User: The target is an SCP2 sterol-binding domain-containing protein from Peribacillus, possibly just one domain of it.

Target sequence: MEGLQIGVITELNELAEKINDNPEHIQNEKNRVYQFNIDEIGPVQLLIKDGQVEVVKGTPQDPEVTLKLSEGKLSKLLKDNLNTAMPS

Starting minibinder: MSEEEFENFGENDIEIIIKGAKVKKKSMKNVLLAYEKDGSVRIFIKSKSKALQAAALFKIFHYSGAGYRYFKNKIEKDPEIKKYFEELLKLVQ

What is the site like?

Advisor: The binder's first strand pairs with the target's backbone along Glu64, Thr66 and Lys68. Its first two helices cover a largely hydrophobic target surface that includes Tyr34, Phe36, Leu67 and Leu77. All structures and outcomes here come from a structure prediction model, so real binding may differ.

User: What do the binder substitutions I14V and I18T do?

Advisor: Both lie in the first strand, where Ile14 rests against target Leu67 and Leu69, and Ile18 against target Val65. The candidate is predicted to bind worse. The new residues keep those partners, but smaller or more polar side chains probably bury them less well.

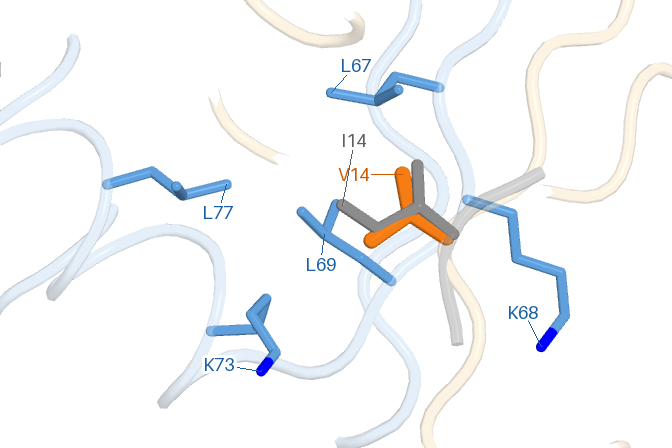
I14V beside target Leu67 and Leu69, with the old side chain gray, the new one orange and target residues blue. Here and below, any dashes link polar atoms that lie close in one sampled model; the text goes by what most predictions agree on, which may be fewer bonds.

User: What about A54K with G65L?

Advisor: Ala54, in the first helix, grazes target Leu77 and Asn81, while the backbone of loop residue Gly65 hydrogen-bonds to target Glu29. The pair is predicted to be neutral. Lys54 gains a salt bridge to target Asp80, perhaps offset by binder Ala66 losing hold of Glu29.

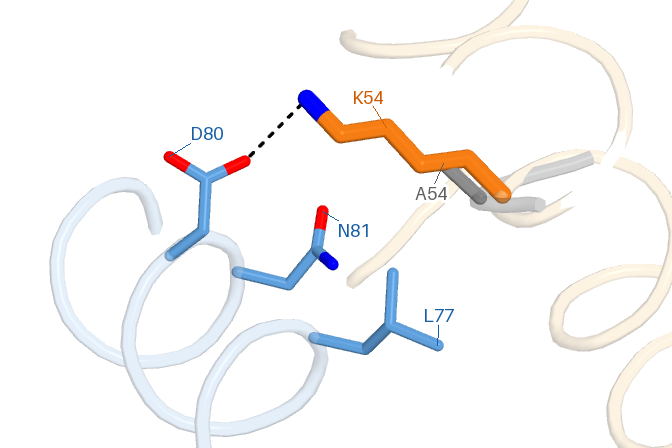
A54K near target Leu77, Asp80 and Asn81.

User: And A54K with S64N?

Advisor: Alongside the lightly engaged Ala54, this changes loop residue Ser64, which hydrogen-bonds to target Glu29 and touches Tyr34. Predicted binding is weaker. Lys54 again reaches target Asp80 and Asn64 bonds to Tyr34, but binder positions 64 and 65 lose their bonds to Glu29, which may outweigh those gains.

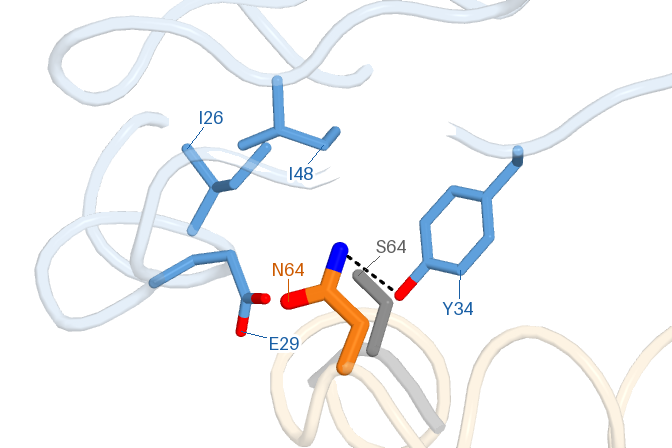
S64N among target Ile26, Glu29, Tyr34 and Ile48.

User: How do Q53Y and F71Y fare?

Advisor: Gln53, in the first helix, hydrogen-bonds to target Lys73 and touches Leu77; Phe71, in the second, meets target Asn81 and Leu82. This candidate is far less likely to bind, by the model. No reliable placement emerges. Tyrosine may be too bulky at 53, though either substitution could be responsible.

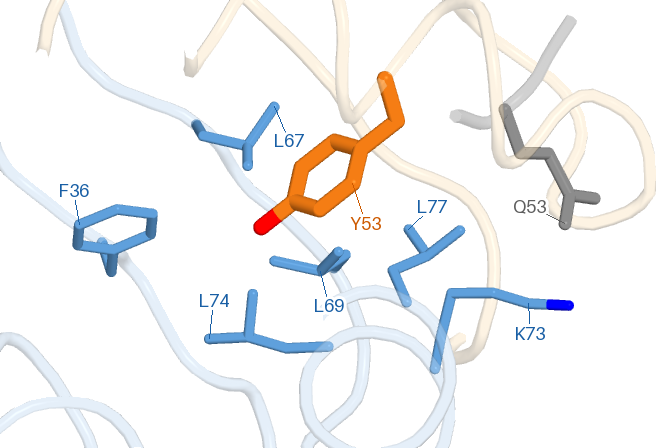
Q53Y laid onto the earlier design's pose, near target Lys73, Leu74 and Leu77.

User: What happens with I14P?

Advisor: This replaces the strand isoleucine lying against target Leu67 and Leu69. The predicted effect is strongly negative, and the model cannot settle on a bound arrangement. Proline restricts the backbone and lacks an amide hydrogen, so it plausibly disrupts the strand.

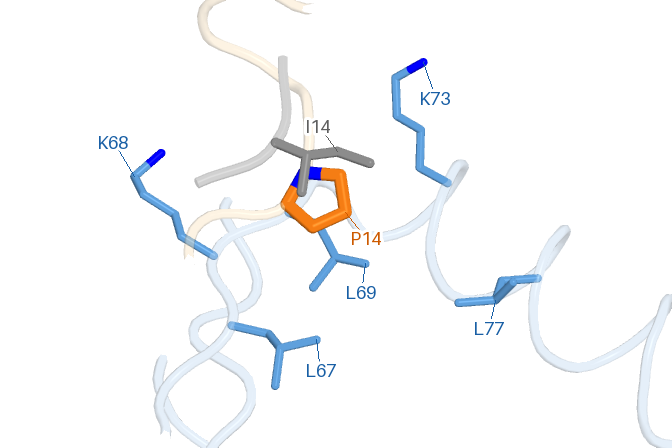
I14P with target Leu67, Lys68 and Leu69.

User: And E11K with L57N?

Advisor: Loop residue Glu11 only brushes target Ser70, while Leu57, in the first helix, leans on target Leu77. Predicted binding is much weaker, with no trustworthy complex to inspect. Putting polar asparagine into a hydrophobic contact is a likely cause, but it is not tested alone.

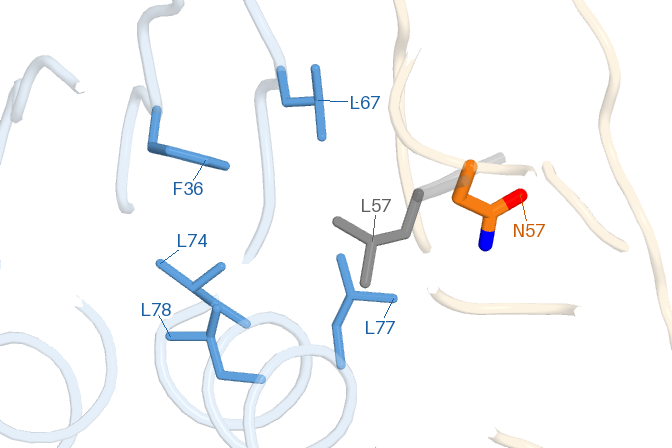
L57N with target Leu74, Leu77 and Leu78.

User: What do A66Q and Y70L do?

Advisor: Both sit in the second helix. Ala66 contacts target His25, Ile26 and Glu29; Tyr70 hydrogen-bonds to target Lys18 and His25 and covers a patch including Ile19 and Met86. Predicted binding is essentially unchanged. Gln66 still touches Glu29, and Leu70 meets Ile19 and His25. New packing elsewhere, such as binder Ile60 against target Phe36, may compensate for the lost bonds.

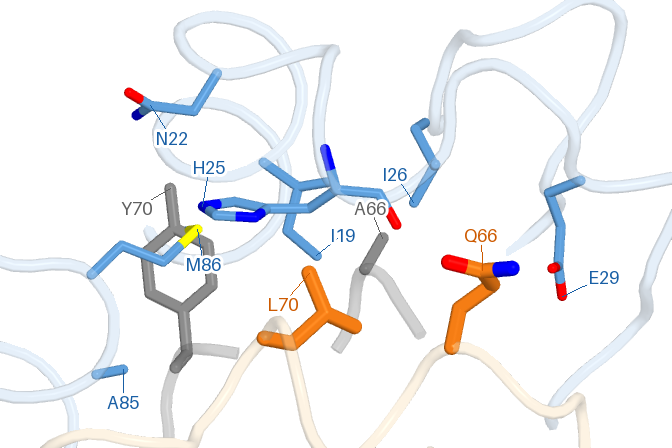
Y70L and A66Q near target Ile19, His25 and Glu29.

User: How about F9L with F61Y?

Advisor: Loop residue Phe9 lies against target Lys68, and Phe61, in the first helix, nestles among target Leu15, Phe36 and Leu46. The pair is predicted to be strongly deleterious. Leu9 makes no lasting contact, while Tyr61 keeps the same neighbours. Lost loop packing or a hydroxyl in hydrophobic surroundings could explain it.

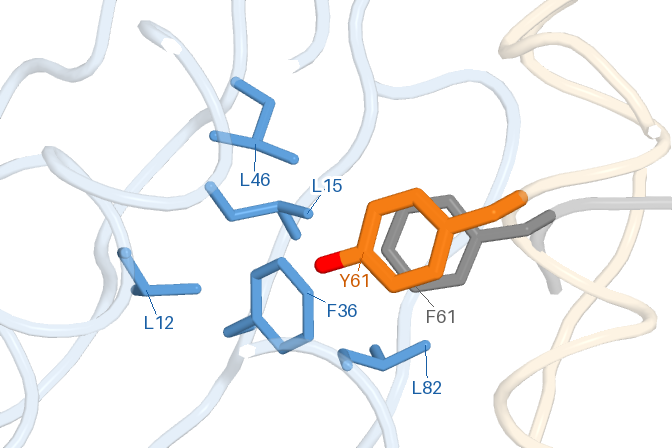
F61Y among target Leu15, Phe36 and Leu46.

User: And E11S with I14W?

Advisor: Glu11 skims target Ser70, and Ile14 covers target Leu67 and Leu69. This candidate is predicted to bind far worse. Ser11 has no stable partner, and Trp14 additionally reaches target Leu77, but backbone hydrogen bonds to target Tyr34 and Glu29 disappear. The large ring may disturb how the binder sits.

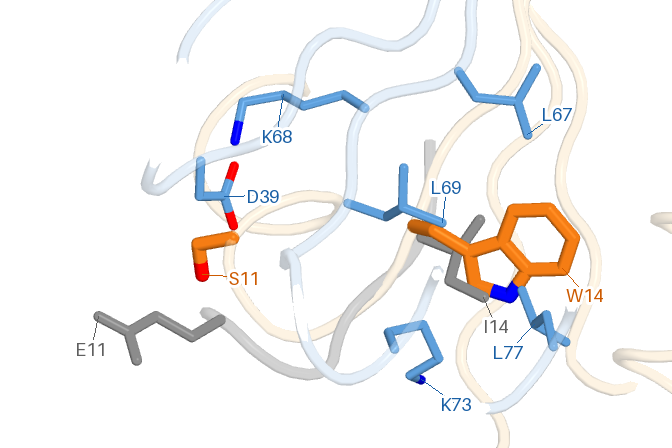
I14W and E11S near target Leu67, Leu69 and Leu77.

User: What does A66V do alone?

Advisor: Ala66 touches target His25, Ile26 and Glu29 from the second helix. The substitution is predicted to be neutral. Valine keeps those neighbours without the backbone bond to Glu29, suggesting that this position tolerates some variation.

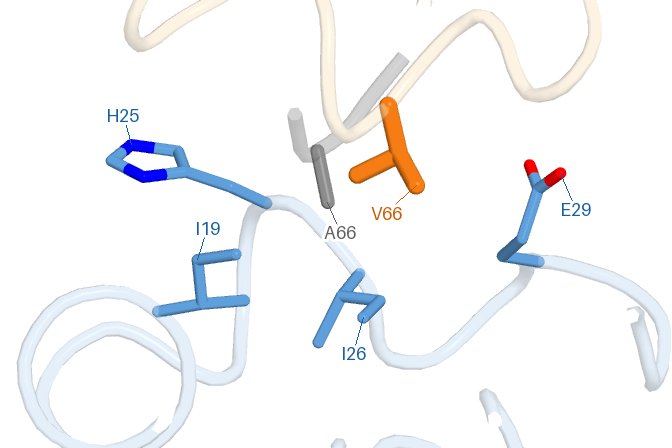
A66V beside target His25, Ile26 and Glu29.

User: What about I16T with L57M?

Advisor: Strand residue Ile16 presses against target Leu67, and helix residue Leu57 against target Leu77. The predicted effect is large and negative. Met57 extends to target Leu78, but Thr16 hardly reaches the opposing strand. Lost hydrophobic packing there is a plausible cause, although methionine may contribute.

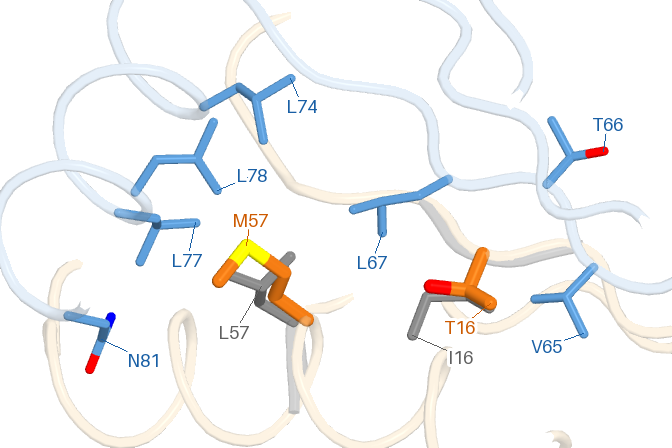
L57M and I16T near target Leu67, Leu77 and Leu78.

User: And F71M?

Advisor: Phe71 contacts target Asn81 and Leu82 from the second helix. The candidate is about as likely to bind, by the model, so the starting sequence remains the best design so far. Met71 only grazes Leu82, while binder Phe9 gains target Leu69. The ring at 71 seems dispensable in this setting.

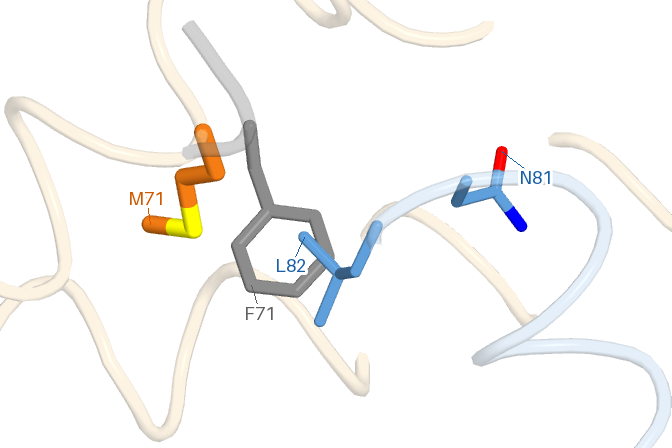
F71M beside target Asn81 and Leu82.

User: What does I60F do?

Advisor: Ile60, in the first helix, touches target Tyr34, Val65 and Leu67. Predicted binding is stronger, making this the best design so far. Phe60 keeps those partners and adds target Gln35, Phe36 and Thr66, probably because its broad ring covers the strands more fully.

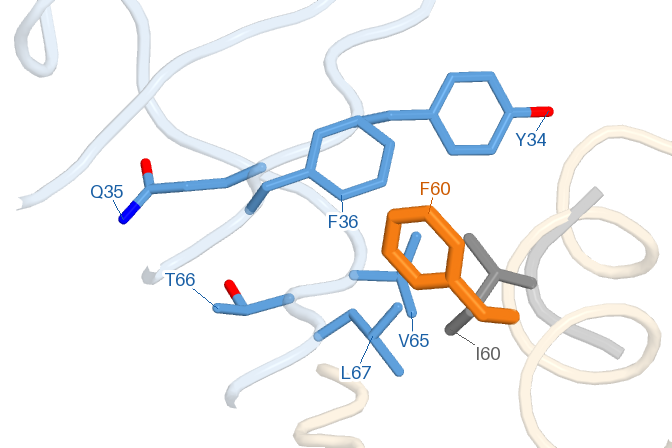
I60F against target Tyr34, Phe36, Val65 and Leu67.

User: On that design, what about S64N with G67I?

Advisor: Ser64 now hydrogen-bonds to target Glu29 and Tyr34 and touches Arg32; Gly67, in the second helix, has no regular partner. The pair is predicted to be beneficial and joins I60F in the best design so far. Asn64 keeps only Arg32, while Ile67 reaches target Tyr34, Leu46 and Ile48. Filling that hydrophobic space may help, though neither substitution is isolated.

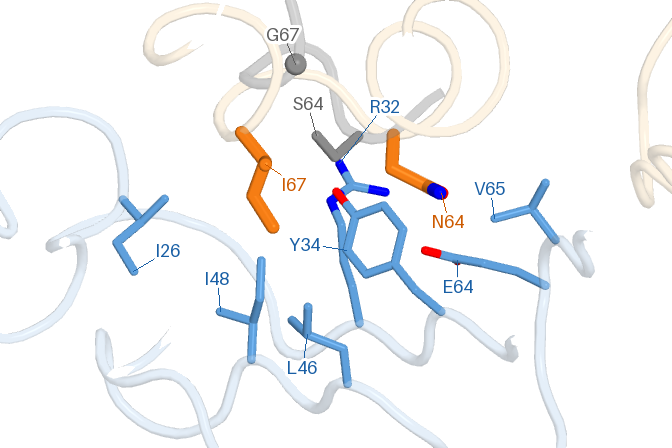
S64N and G67I near target Arg32, Tyr34, Leu46 and Ile48.

User: How do F71I and I81F fare?

Advisor: Here Phe71 rests on target Leu82 and Ala85, while Ile81, in the third helix, scarcely meets target Asn81. The candidate is predicted to bind much worse. Neither new residue holds a contact, and the binder shifts, pulling its Phe60 off target Thr66 and Leu67. Altered helix packing might be responsible.

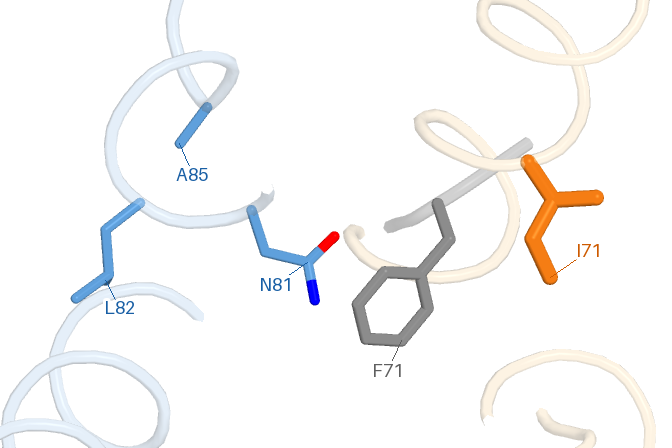
F71I near target Asn81, Leu82 and Ala85.

User: And F60K?

Advisor: Phe60 spans target Tyr34 to Phe36 and Val65 to Leu67. By the model, binding becomes far less likely, and no dependable pose appears. Lysine presumably removes the ring's packing while bringing a charge onto a hydrophobic surface.

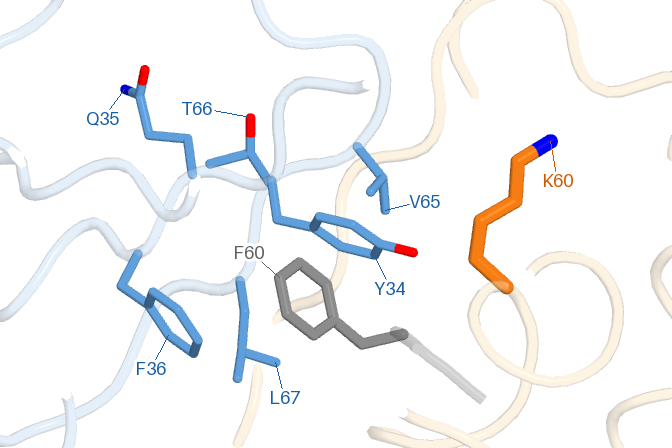
F60K laid onto the earlier design's pose, near target Tyr34, Phe36 and Leu67.

User: What about K19V with N64E?

Advisor: Both are loop positions. Lys19 forms a salt bridge with target Asp62 and a backbone bond with target Glu64; binder Asn64 touches target Arg32. The pair is predicted to be highly deleterious. Those interactions give way to glancing contacts. Losing them probably matters, and the new glutamate may also be repelled by target Glu29.

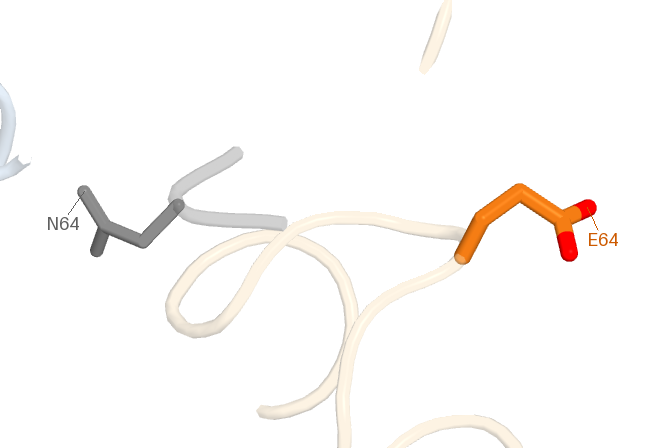
N64E with the old binder laid onto the new pose and no target residue near enough to draw.

User: What happens with Q53I?

Advisor: Gln53 hydrogen-bonds to target Lys73 and lies against both it and Leu77. Predicted binding is much weaker. Ile53 retains only Leu77, and a new salt bridge from binder Lys50 to target Asp80 does not make up the difference. Glutamine's slim shape and polar tip appear to suit this spot.

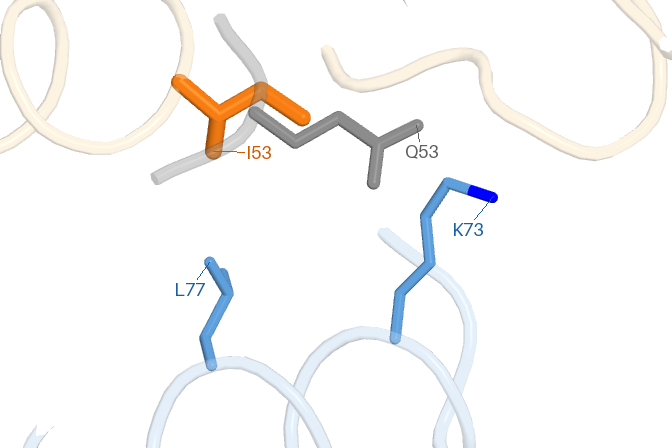
Q53I beside target Lys73 and Leu77.

User: And I17L with I18A?

Advisor: In the strand, Ile17 pairs with the backbone of target Thr66, while Ile18 now only skims target Glu64 and Val65. The predicted effect is positive, and both substitutions are kept. Local contacts are unchanged, so they do not explain the gain. Elsewhere, hydrogen bonds form from binder Phe61 to target Tyr34 and from binder Asn64 to target Glu64, perhaps reflecting a subtle repositioning.

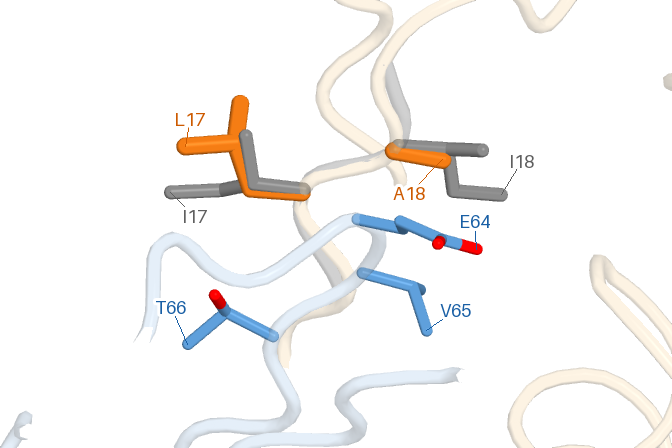
I17L and I18A along target Glu64, Val65 and Thr66.

User: Which design is best overall?

Advisor: The one carrying I17L, I18A, I60F, S64N and G67I. It is predicted to bind far better than the start, with a confidently modelled interface.

Its sequence: MSEEEFENFGENDIEILAKGAKVKKKSMKNVLLAYEKDGSVRIFIKSKSKALQAAALFKFFHYNGAIYRYFKNKIEKDPEIKKYFEELLKLVQ

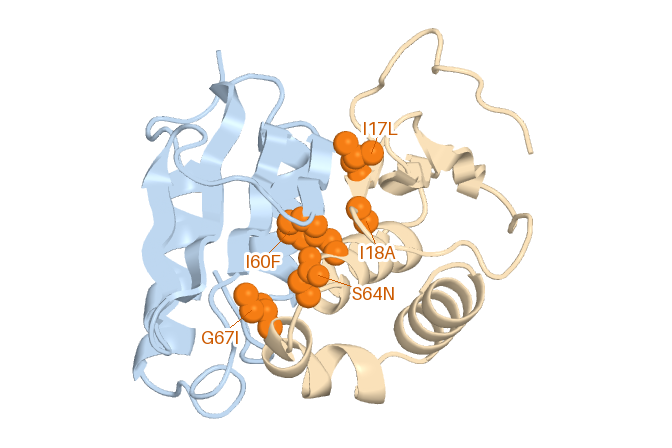
The final complex, with the target pale blue, the binder pale orange and side chains that differ from the start as orange spheres.

User: What does this target want from a binder?

Advisor: The predictions favor a paired strand beside a well-filled hydrophobic core. On the binder, that means Ile14 and Ile16 against target Leu67, an aromatic ring at 60 across the target's strands, and nonpolar Leu57, Phe61 and Ile67. The evidence for positions 16, 57, 61 and 67 comes only from paired substitutions.

Around that core, they favor binder Gln53 bonding to target Lys73 and probably binder Lys19 pairing with target Asp62. Binder positions 66, 70 and 71 accept some changes, although candidates with tyrosine or isoleucine at 71 fare poorly.

The predictions argue against proline at 14, lysine at 60 and isoleucine at 53, and, less directly, against tryptophan at 14 or added polar groups in the core.